Engineer: The target is a peptidase S1 domain-containing protein from Cellia, possibly just one domain of it, and the binder is a 71-residue minibinder.

Target sequence: MKLCLIVASLCCFTIVRAQIRQVGAKDVSVQQYPFIAVISYARQLIGNGALIAPKWILTSASAVYSYPDSEYNVALGASDFYGSGKWYKVGQIFRHPEFVGWDYNIAMVLIRGKVQYTDTIQPIAIGTSFPETIEVTMLSYGQNEHNTTHLRGATYTLISDNTDCIRLLDEYMAKEMIWNRNGFCMIPPPGTIQGQWFNDAGAPMVAQGQLYAVFAFAEHEGGLNEGSVATRVASFHGWIQTIMSRKP

Starting binder: MRERWKRQLPAIFVLYELSKINSEDVNDEEFEELLEKLPEEAREAYKSLSPRLKRVVKYFAKNSKKMRFLR

Modelled complex:
Amino acid sequence: MKLCLIVASLCCFTIVRAQIRQVGAKDVSVQQYPFIAVISYARQLIGNGALIAPKWILTSASAVYSYPDSEYNVALGASDFYGSGKWYKVGQIFRHPEFVGWDYNIAMVLIRGKVQYTDTIQPIAIGTSFPETIEVTMLSYGQNEHNTTHLRGATYTLISDNTDCIRLLDEYMAKEMIWNRNGFCMIPPPGTIQGQWFNDAGAPMVAQGQLYAVFAFAEHEGGLNEGSVATRVASFHGWIQTIMSRKP
Amino acid sequence: MRERWKRQLPAIFVLYELSKINSEDVNDEEFEELLEKLPEEAREAYKSLSPRLKRVVKYFAKNSKKMRFLR
Repeated sequence: MKLCLIVASLCCFTIVRAQIRQVGAKDVSVQQYPFIAVISYARQLIGNGALIAPKWILTSASAVYSYPDSEYNVALGASDFYGSGKWYKVGQIFRHPEFVGWDYNIAMVLIRGKVQYTDTIQPIAIGTSFPETIEVTMLSYGQNEHNTTHLRGATYTLISDNTDCIRLLDEYMAKEMIWNRNGFCMIPPPGTIQGQWFNDAGAPMVAQGQLYAVFAFAEHEGGLNEGSVATRVASFHGWIQTIMSRKP
Repeated sequence: MRERWKRQLPAIFVLYELSKINSEDVNDEEFEELLEKLPEEAREAYKSLSPRLKRVVKYFAKNSKKMRFLR
């Protein structure tokens, strides 16, 4: 009896994870969001990022900690992972030294060469305000319910209060991110079904032409409306500027 | 790979080394014993961590199944 209940629980987790990936997202183009970056390893999509300066991609630390820096590649100007984009080798990656788990989940990627701006390759400015609530579009090439790699956008409301946001989270380390003012809880629109998947790491979240967050981590391995958190980019503005000053 | 963690992500380096010598949750006394079993480089890395990072390392040692982010 007890072993049967455990097996049933494992099956439910597996089914939810397999069935629900960024549901409710819509195909968008790189012309609409020309700052979006593909991050790859060994020709496989592993994460997302945002172009913020001619040599710099902002992403999550979790997207880029597993492999040697020079083995990552970045693409810009692509509406699809397998489509036509301009590929850059990575020179160096700077991960926040306080990163472990959920908090401080941010990294700066220095590409080799310089980006030339075009209609499909443009930087995005970092938002400097600290809203408690903001509606954003999250952009990702990550795995989806259609099993495609086309760029998609999904609407979320980001909240960062110490009551409602804290109540949505189970993990102490996720709550600490909110208490430190380094993160947002991600709330899908009412009546929609949206969730995150493995390759959503570093996905930029934007509003009114500004970057507010990057996808950090989903509690319980993601899935439908599970507690997901994003890194609040404005909280790391000083760190970002410091890193860029090292490699002008 | 281990050299990068030591330089840039020392807490993750310590957690990786701890995972090689322990797979079970520990209490406070057991955690201190585990630290002494680490290779010298990992022990030094732990000593250099900020107070916050020491708390985080201990948290994951006490809740070892939550170290899935290392995979």

What is the site like?

Analyst: It consists largely of target loops, around Y65 to P68, H96 to Y104 and E219, bordered by strands and a helix carrying Y172, M173 and E176. All the structures and binding effects we discuss are computed, not measured.

Engineer: What does Q8L/L53N do, in binder helices 1 and 5?

Analyst: It ranks lower than the start, which remains the working design. Neither has a reliable pose, so contacts cannot explain the difference.

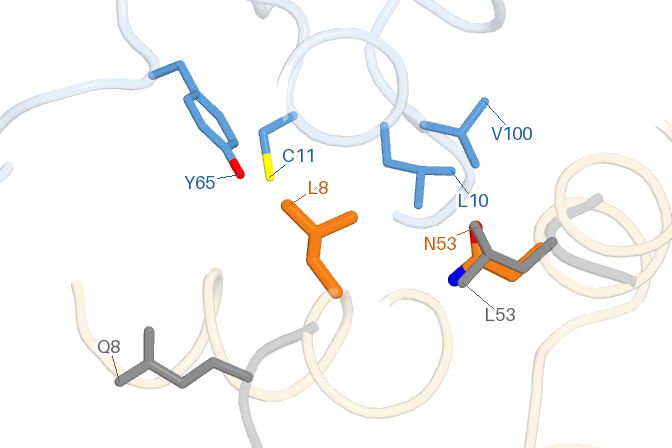
Q8L/L53N near target Y65 and V100, with old side chains gray, new ones orange and target residues blue. Each close-up shows one of several predicted models, with close polar atoms joined by dashes; the text follows the consensus of the predictions, so the two can differ.

Engineer: And Y59L, in helix 5?

Analyst: Predicted binding is reduced, so Y59 stays. Leucine lacks tyrosine's ring and hydroxyl, but with placement still uncertain, their role is unclear.

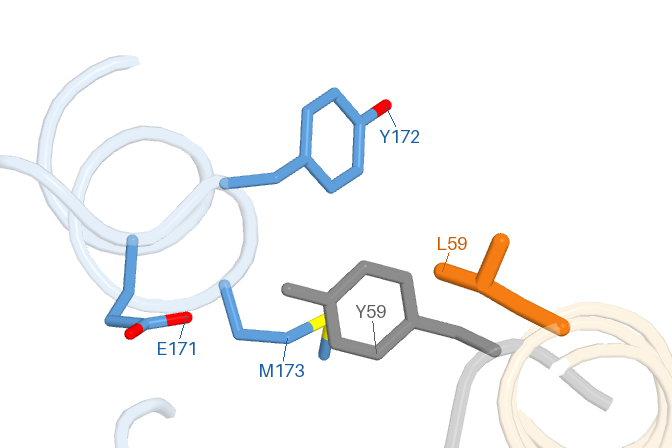
Y59L with target E171, Y172 and M173.

Engineer: What about L70M, in the binder's C-terminal loop?

Analyst: It is expected to help, and becomes the working design. A credible pose emerges, with M70 against target F13. Methionine's flexible, nonpolar chain may fit that ring better than branched leucine.

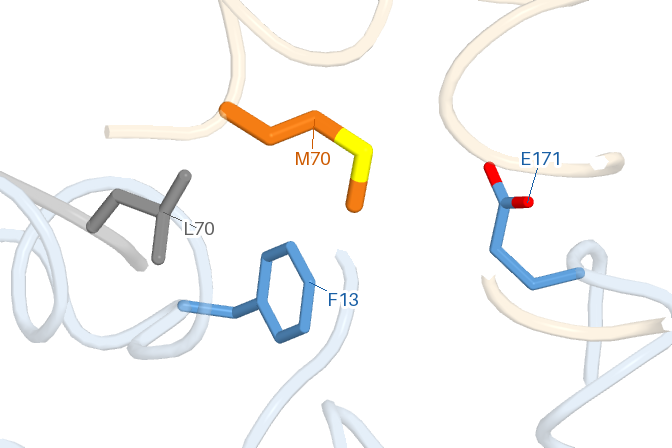
L70M with target F13 and E171.

Engineer: How does I12F/R52W fare, in helices 2 and 5?

Analyst: It is predicted to be severely damaging, and is dropped. Binder I12 lies against target V7, C11, Y65 and V100. Binder R52 forms salt bridges with target E98 and E176, hydrogen-bonds to the E98 backbone and rests on Y104. The mutant has no dependable pose. Tryptophan cannot pair with those acids, though phenylalanine might also crowd its neighbors.

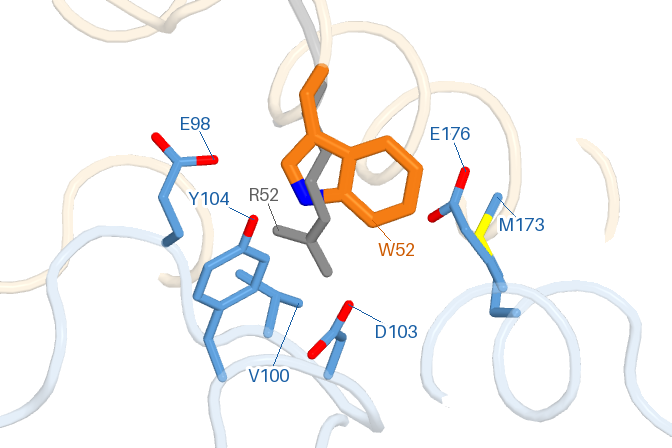
R52W with target E98, Y104 and E176.

Engineer: What of the loop edits S50G/M70Q?

Analyst: The mutant ranks lower and is set aside. Glycine removes the hydroxyl that bonds to target E98, and glutamine puts a polar group where methionine meets target F13. Either could explain why the pose becomes uncertain.

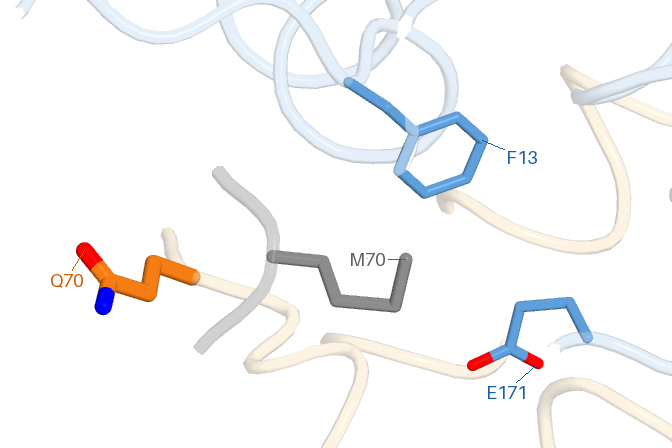
M70Q with target F13 and E171.

Engineer: And S50K/M70S?

Analyst: This is expected to be a weaker binder, so S50 and M70 stay. The same contacts are at stake, and again no clear pose forms. Lysine could in principle pair with target E98, but any benefit fails to offset the changes overall.

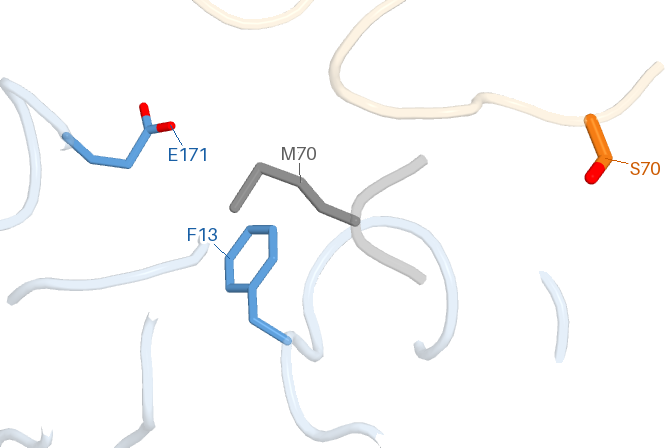
M70S with target F13 and E171.

Engineer: What happens with R4H/W5L, in helix 1?

Analyst: Predicted binding is improved, and both edits enter the working design. Binder R4 only grazes target D69, whereas H4 hydrogen-bonds to the target's Y65 backbone and lies against Y67 and P68. Binder W5 contacts target L3 and V7, while L5 just brushes Y65.

Binder Q8 gains a bond to the target's R95 backbone, and binder L9 and A11 meet target F99 and V100, respectively. Binder I12 leaves target C11, and binder F60 leaves target F13 and V100. The smaller side chains may let the helix settle along the loops, but their contributions cannot be separated.

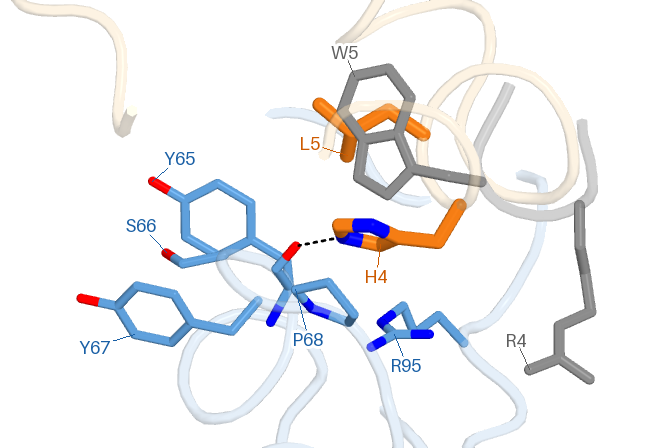
R4H/W5L with target Y65, Y67, P68 and R95.

Engineer: How about A11E/R52L, in helices 2 and 5?

Analyst: It ranks far lower and is discarded. Glutamate brings charge to where binder A11 touches nonpolar target V100, while leucine cannot reproduce binder R52's salt bridge and backbone bond with target E98. Both are plausible reasons that the pose is no longer trustworthy.

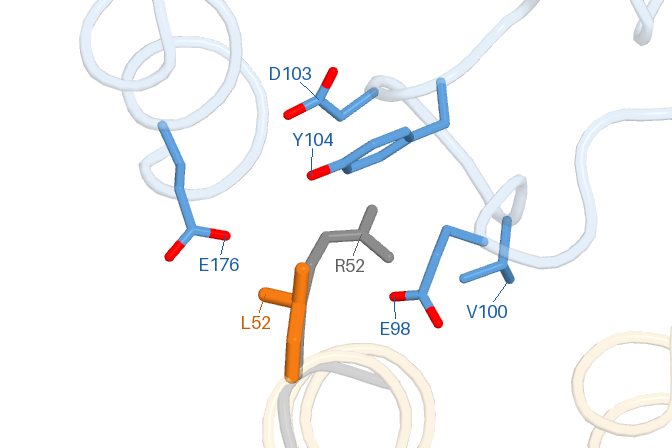
R52L with target E98, Y104 and E176.

Engineer: And Q8D/F60T, in helices 1 and 5?

Analyst: They are expected to hurt badly and are not kept, with no convincing pose remaining. Binder Q8 hydrogen-bonds to the backbone of target I93 and R95, and aspartate is shorter and normally cannot donate a hydrogen bond. Threonine also offers much less surface than binder F60 presents to target G101 and W102.

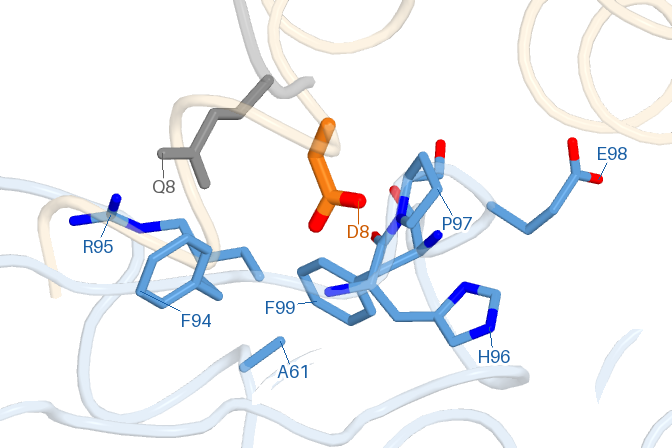
Q8D with target F94, R95 and H96.

Engineer: What does A11I/S50R do?

Analyst: Predicted binding is sharply reduced, leaving the working design as it is. Binder A11 touches target V100 and binder S50 bonds to target E98, but the mutant cannot be placed reliably. Isoleucine and arginine look chemically suited to those partners, so their extra bulk may be the trouble.

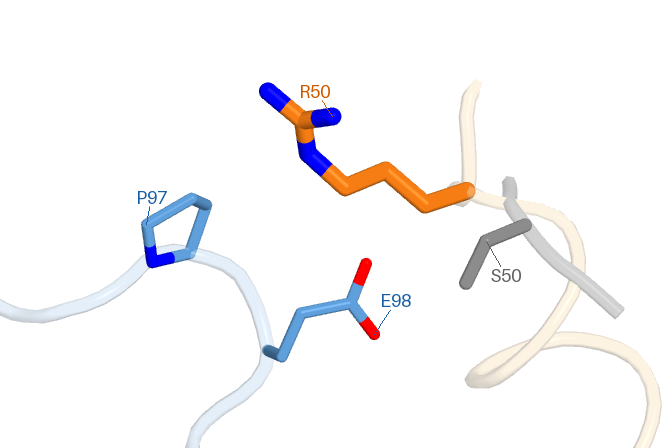
S50R with target P97 and E98.

Engineer: What about V56F/F60Q, both in helix 5?

Analyst: The pair is predicted to be highly damaging and is dropped. Binder V56 sits against target V100, and binder F60 against target G101 and W102. The mutant has no settled pose, perhaps because position 56 becomes too large, position 60 too polar, or both.

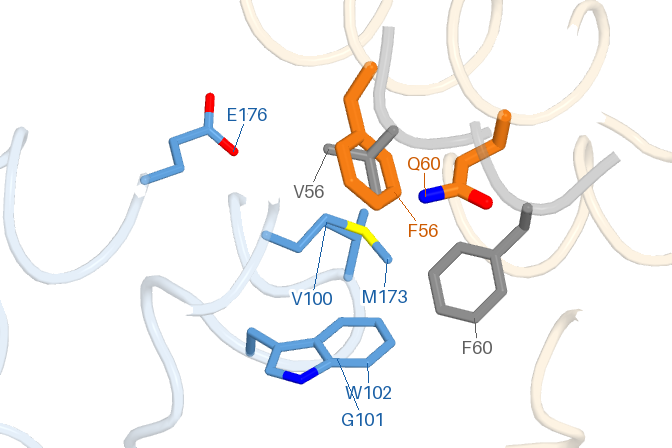
V56F/F60Q with target V100, G101, W102 and M173.

Engineer: And F13Y/F69W, in helix 2 and the C-terminal loop?

Analyst: This is expected to be a stronger binder, and is the new working design. Binder position 13 has no consistent target contact before or after. Binder F69 has none either, but W69 lies against target V100, G101 and F217, and its backbone bonds to target Y65. The larger ring plausibly bridges these surfaces, though Y13 could contribute indirectly.

The pose shifts: binder F60 regains target V100 as binder A11 and I12 lose it, and binder Y59 loses a hydrogen bond to target E171.

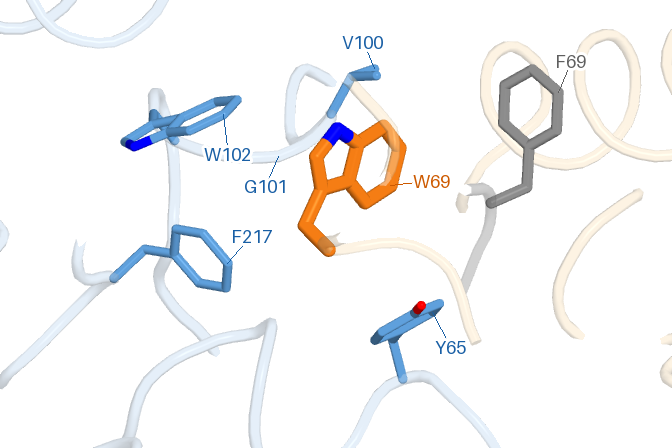
F69W with target Y65, V100, G101 and F217.

Engineer: How does R2E/F60L compare, near the N-terminus and in helix 5?

Analyst: It ranks lower, so neither edit stays. Binder R2 skims target S66, whereas E2 finds no lasting partner. Binder L60 touches target W102 in place of F60's contacts with V100 and M173. In the shifted pose, binder I12 recovers target V100, but binder Y59 loses target Y172, and binder W69 loses target Y65 and V100. Leucine may be too small to hold the earlier arrangement, although the charge reversal could also matter.

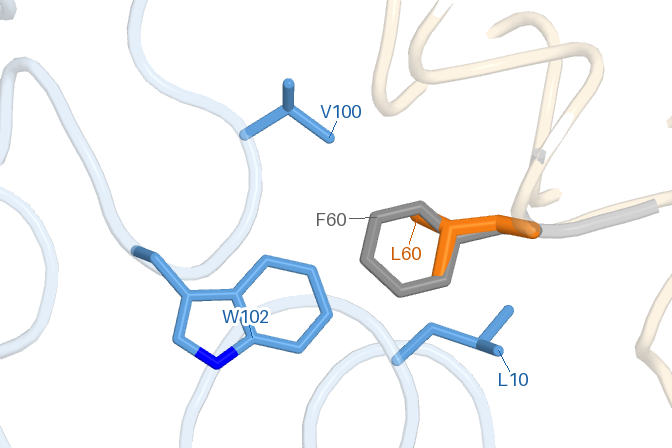
F60L with target L10, V100 and W102.

Engineer: And R2P/W69F?

Analyst: It is expected to hurt and is set aside. Binder P2 only brushes target L3 and P68, and F69 keeps none of tryptophan's contacts. The pose moves, with binder L5 and Q8 gaining contacts to target R95 and binder A11 to target V100. However, binder H4 and I12 lose target Y65, and binder F60 loses target V100. This supports a role for W69, though proline clouds the comparison.

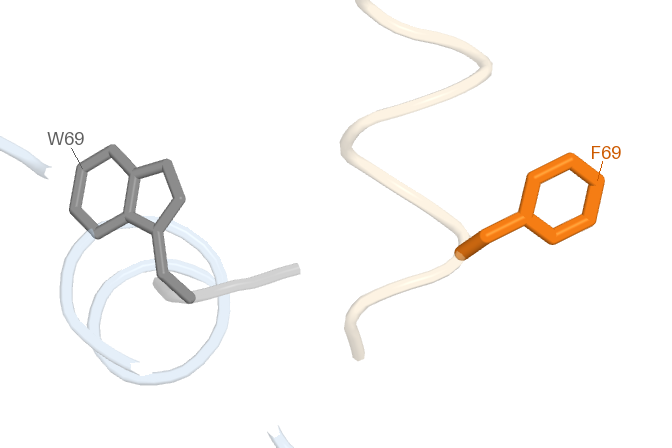
W69F, with no target residue close enough to be drawn.

Engineer: What do F60Y/R71K do, in helix 5 and at the C-terminus?

Analyst: They are predicted to be advantageous, and join the working design. Binder Y60 keeps phenylalanine's contacts with target V100 and M173. Binder R71 hardly reaches target Y65, whereas K71 bonds to it through its own backbone. Binder I12 also regains target V100, and binder R68 meets target F217. The tail may be better seated, but neither edit can take sole credit.

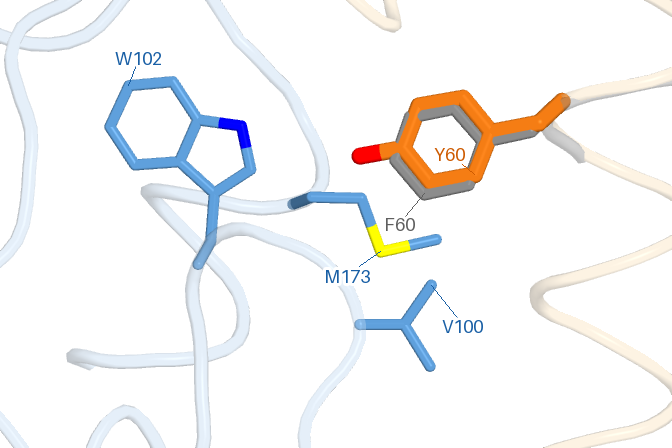
F60Y with target V100, W102 and M173.

Engineer: What about R2G/Y60R?

Analyst: It is expected to be a much weaker binder, so it is not adopted. Glycine loses binder R2's contact and backbone hydrogen bond with target S66. Binder R60 bonds to the target's V100 backbone but gives up the ring's packing with V100 and M173. Binder A11 and L53 pick up target V100, while binder R68 loses target F217 and its bonds to the A218 and E219 backbone. The new contacts apparently cannot make up for these losses.

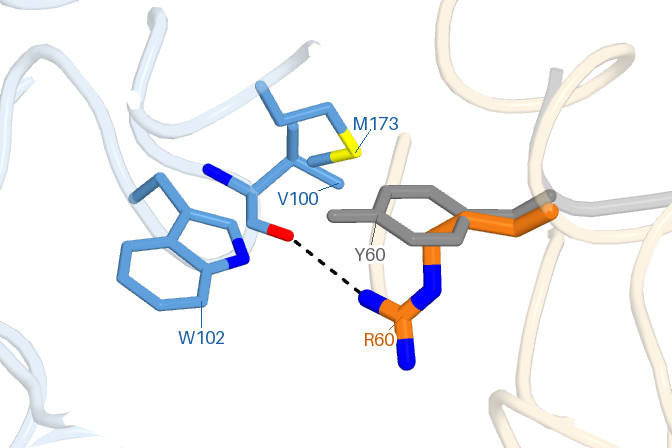
Y60R with target V100, W102 and M173.

Engineer: And R52W/Y60F?

Analyst: It ranks far lower and is not kept. No reliable pose remains to replace binder R52's network with target E98, E176 and Y104, or binder Y60's contacts with target V100 and M173. Since F60 supports a pose in earlier designs, losing the arginine is the likelier cause.

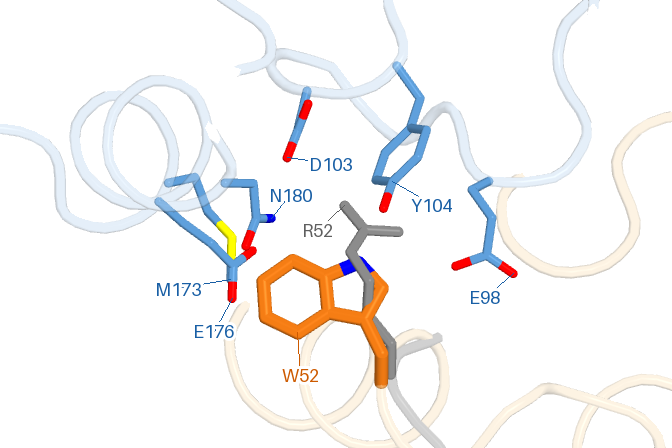
R52W with target E98, Y104 and E176.

Engineer: Which design is best overall?

Analyst: The one carrying R4H/W5L/F13Y/F60Y/F69W/L70M/R71K. It ranks far higher than the start, and its interface is confidently predicted.

Final binder: MREHLKRQLPAIYVLYELSKINSEDVNDEEFEELLEKLPEEAREAYKSLSPRLKRVVKYYAKNSKKMRWMK

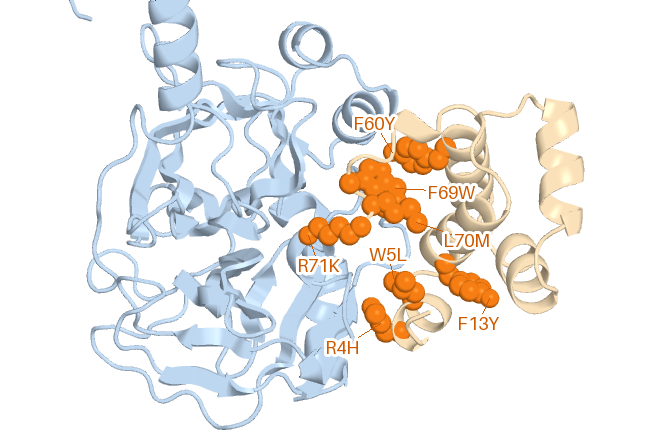
The final complex, with the target pale blue, the binder pale orange and side chains that differ from the start as orange spheres.

Engineer: So what does this target want from a binder?

Analyst: The predictions favor nonpolar coverage of target Y65, F99, V100, Y172, M173 and F217. Binder L9, I12 and V56 supply aliphatic side chains, while Y59, Y60 and W69 supply rings. Methionine is favored at binder position 70, although its contact with target F13 does not persist.

They also favor positive partners for the target's acids: binder R52 for E98 and E176, binder R55 for E176, and binder K66 for E171, with the small binder S50 also bonding to E98. Binder R2, H4, Q8 and R68 hydrogen-bond to the target's backbone, and the backbones of binder W69 and K71 hold target Y65.

They argue against replacing binder R52 with a hydrophobic residue, removing the ring at 59 or 60, shrinking W69, or adding bulk at 11, 12, 50 or 56. Most of that evidence comes from paired edits, so each individual preference remains an inference.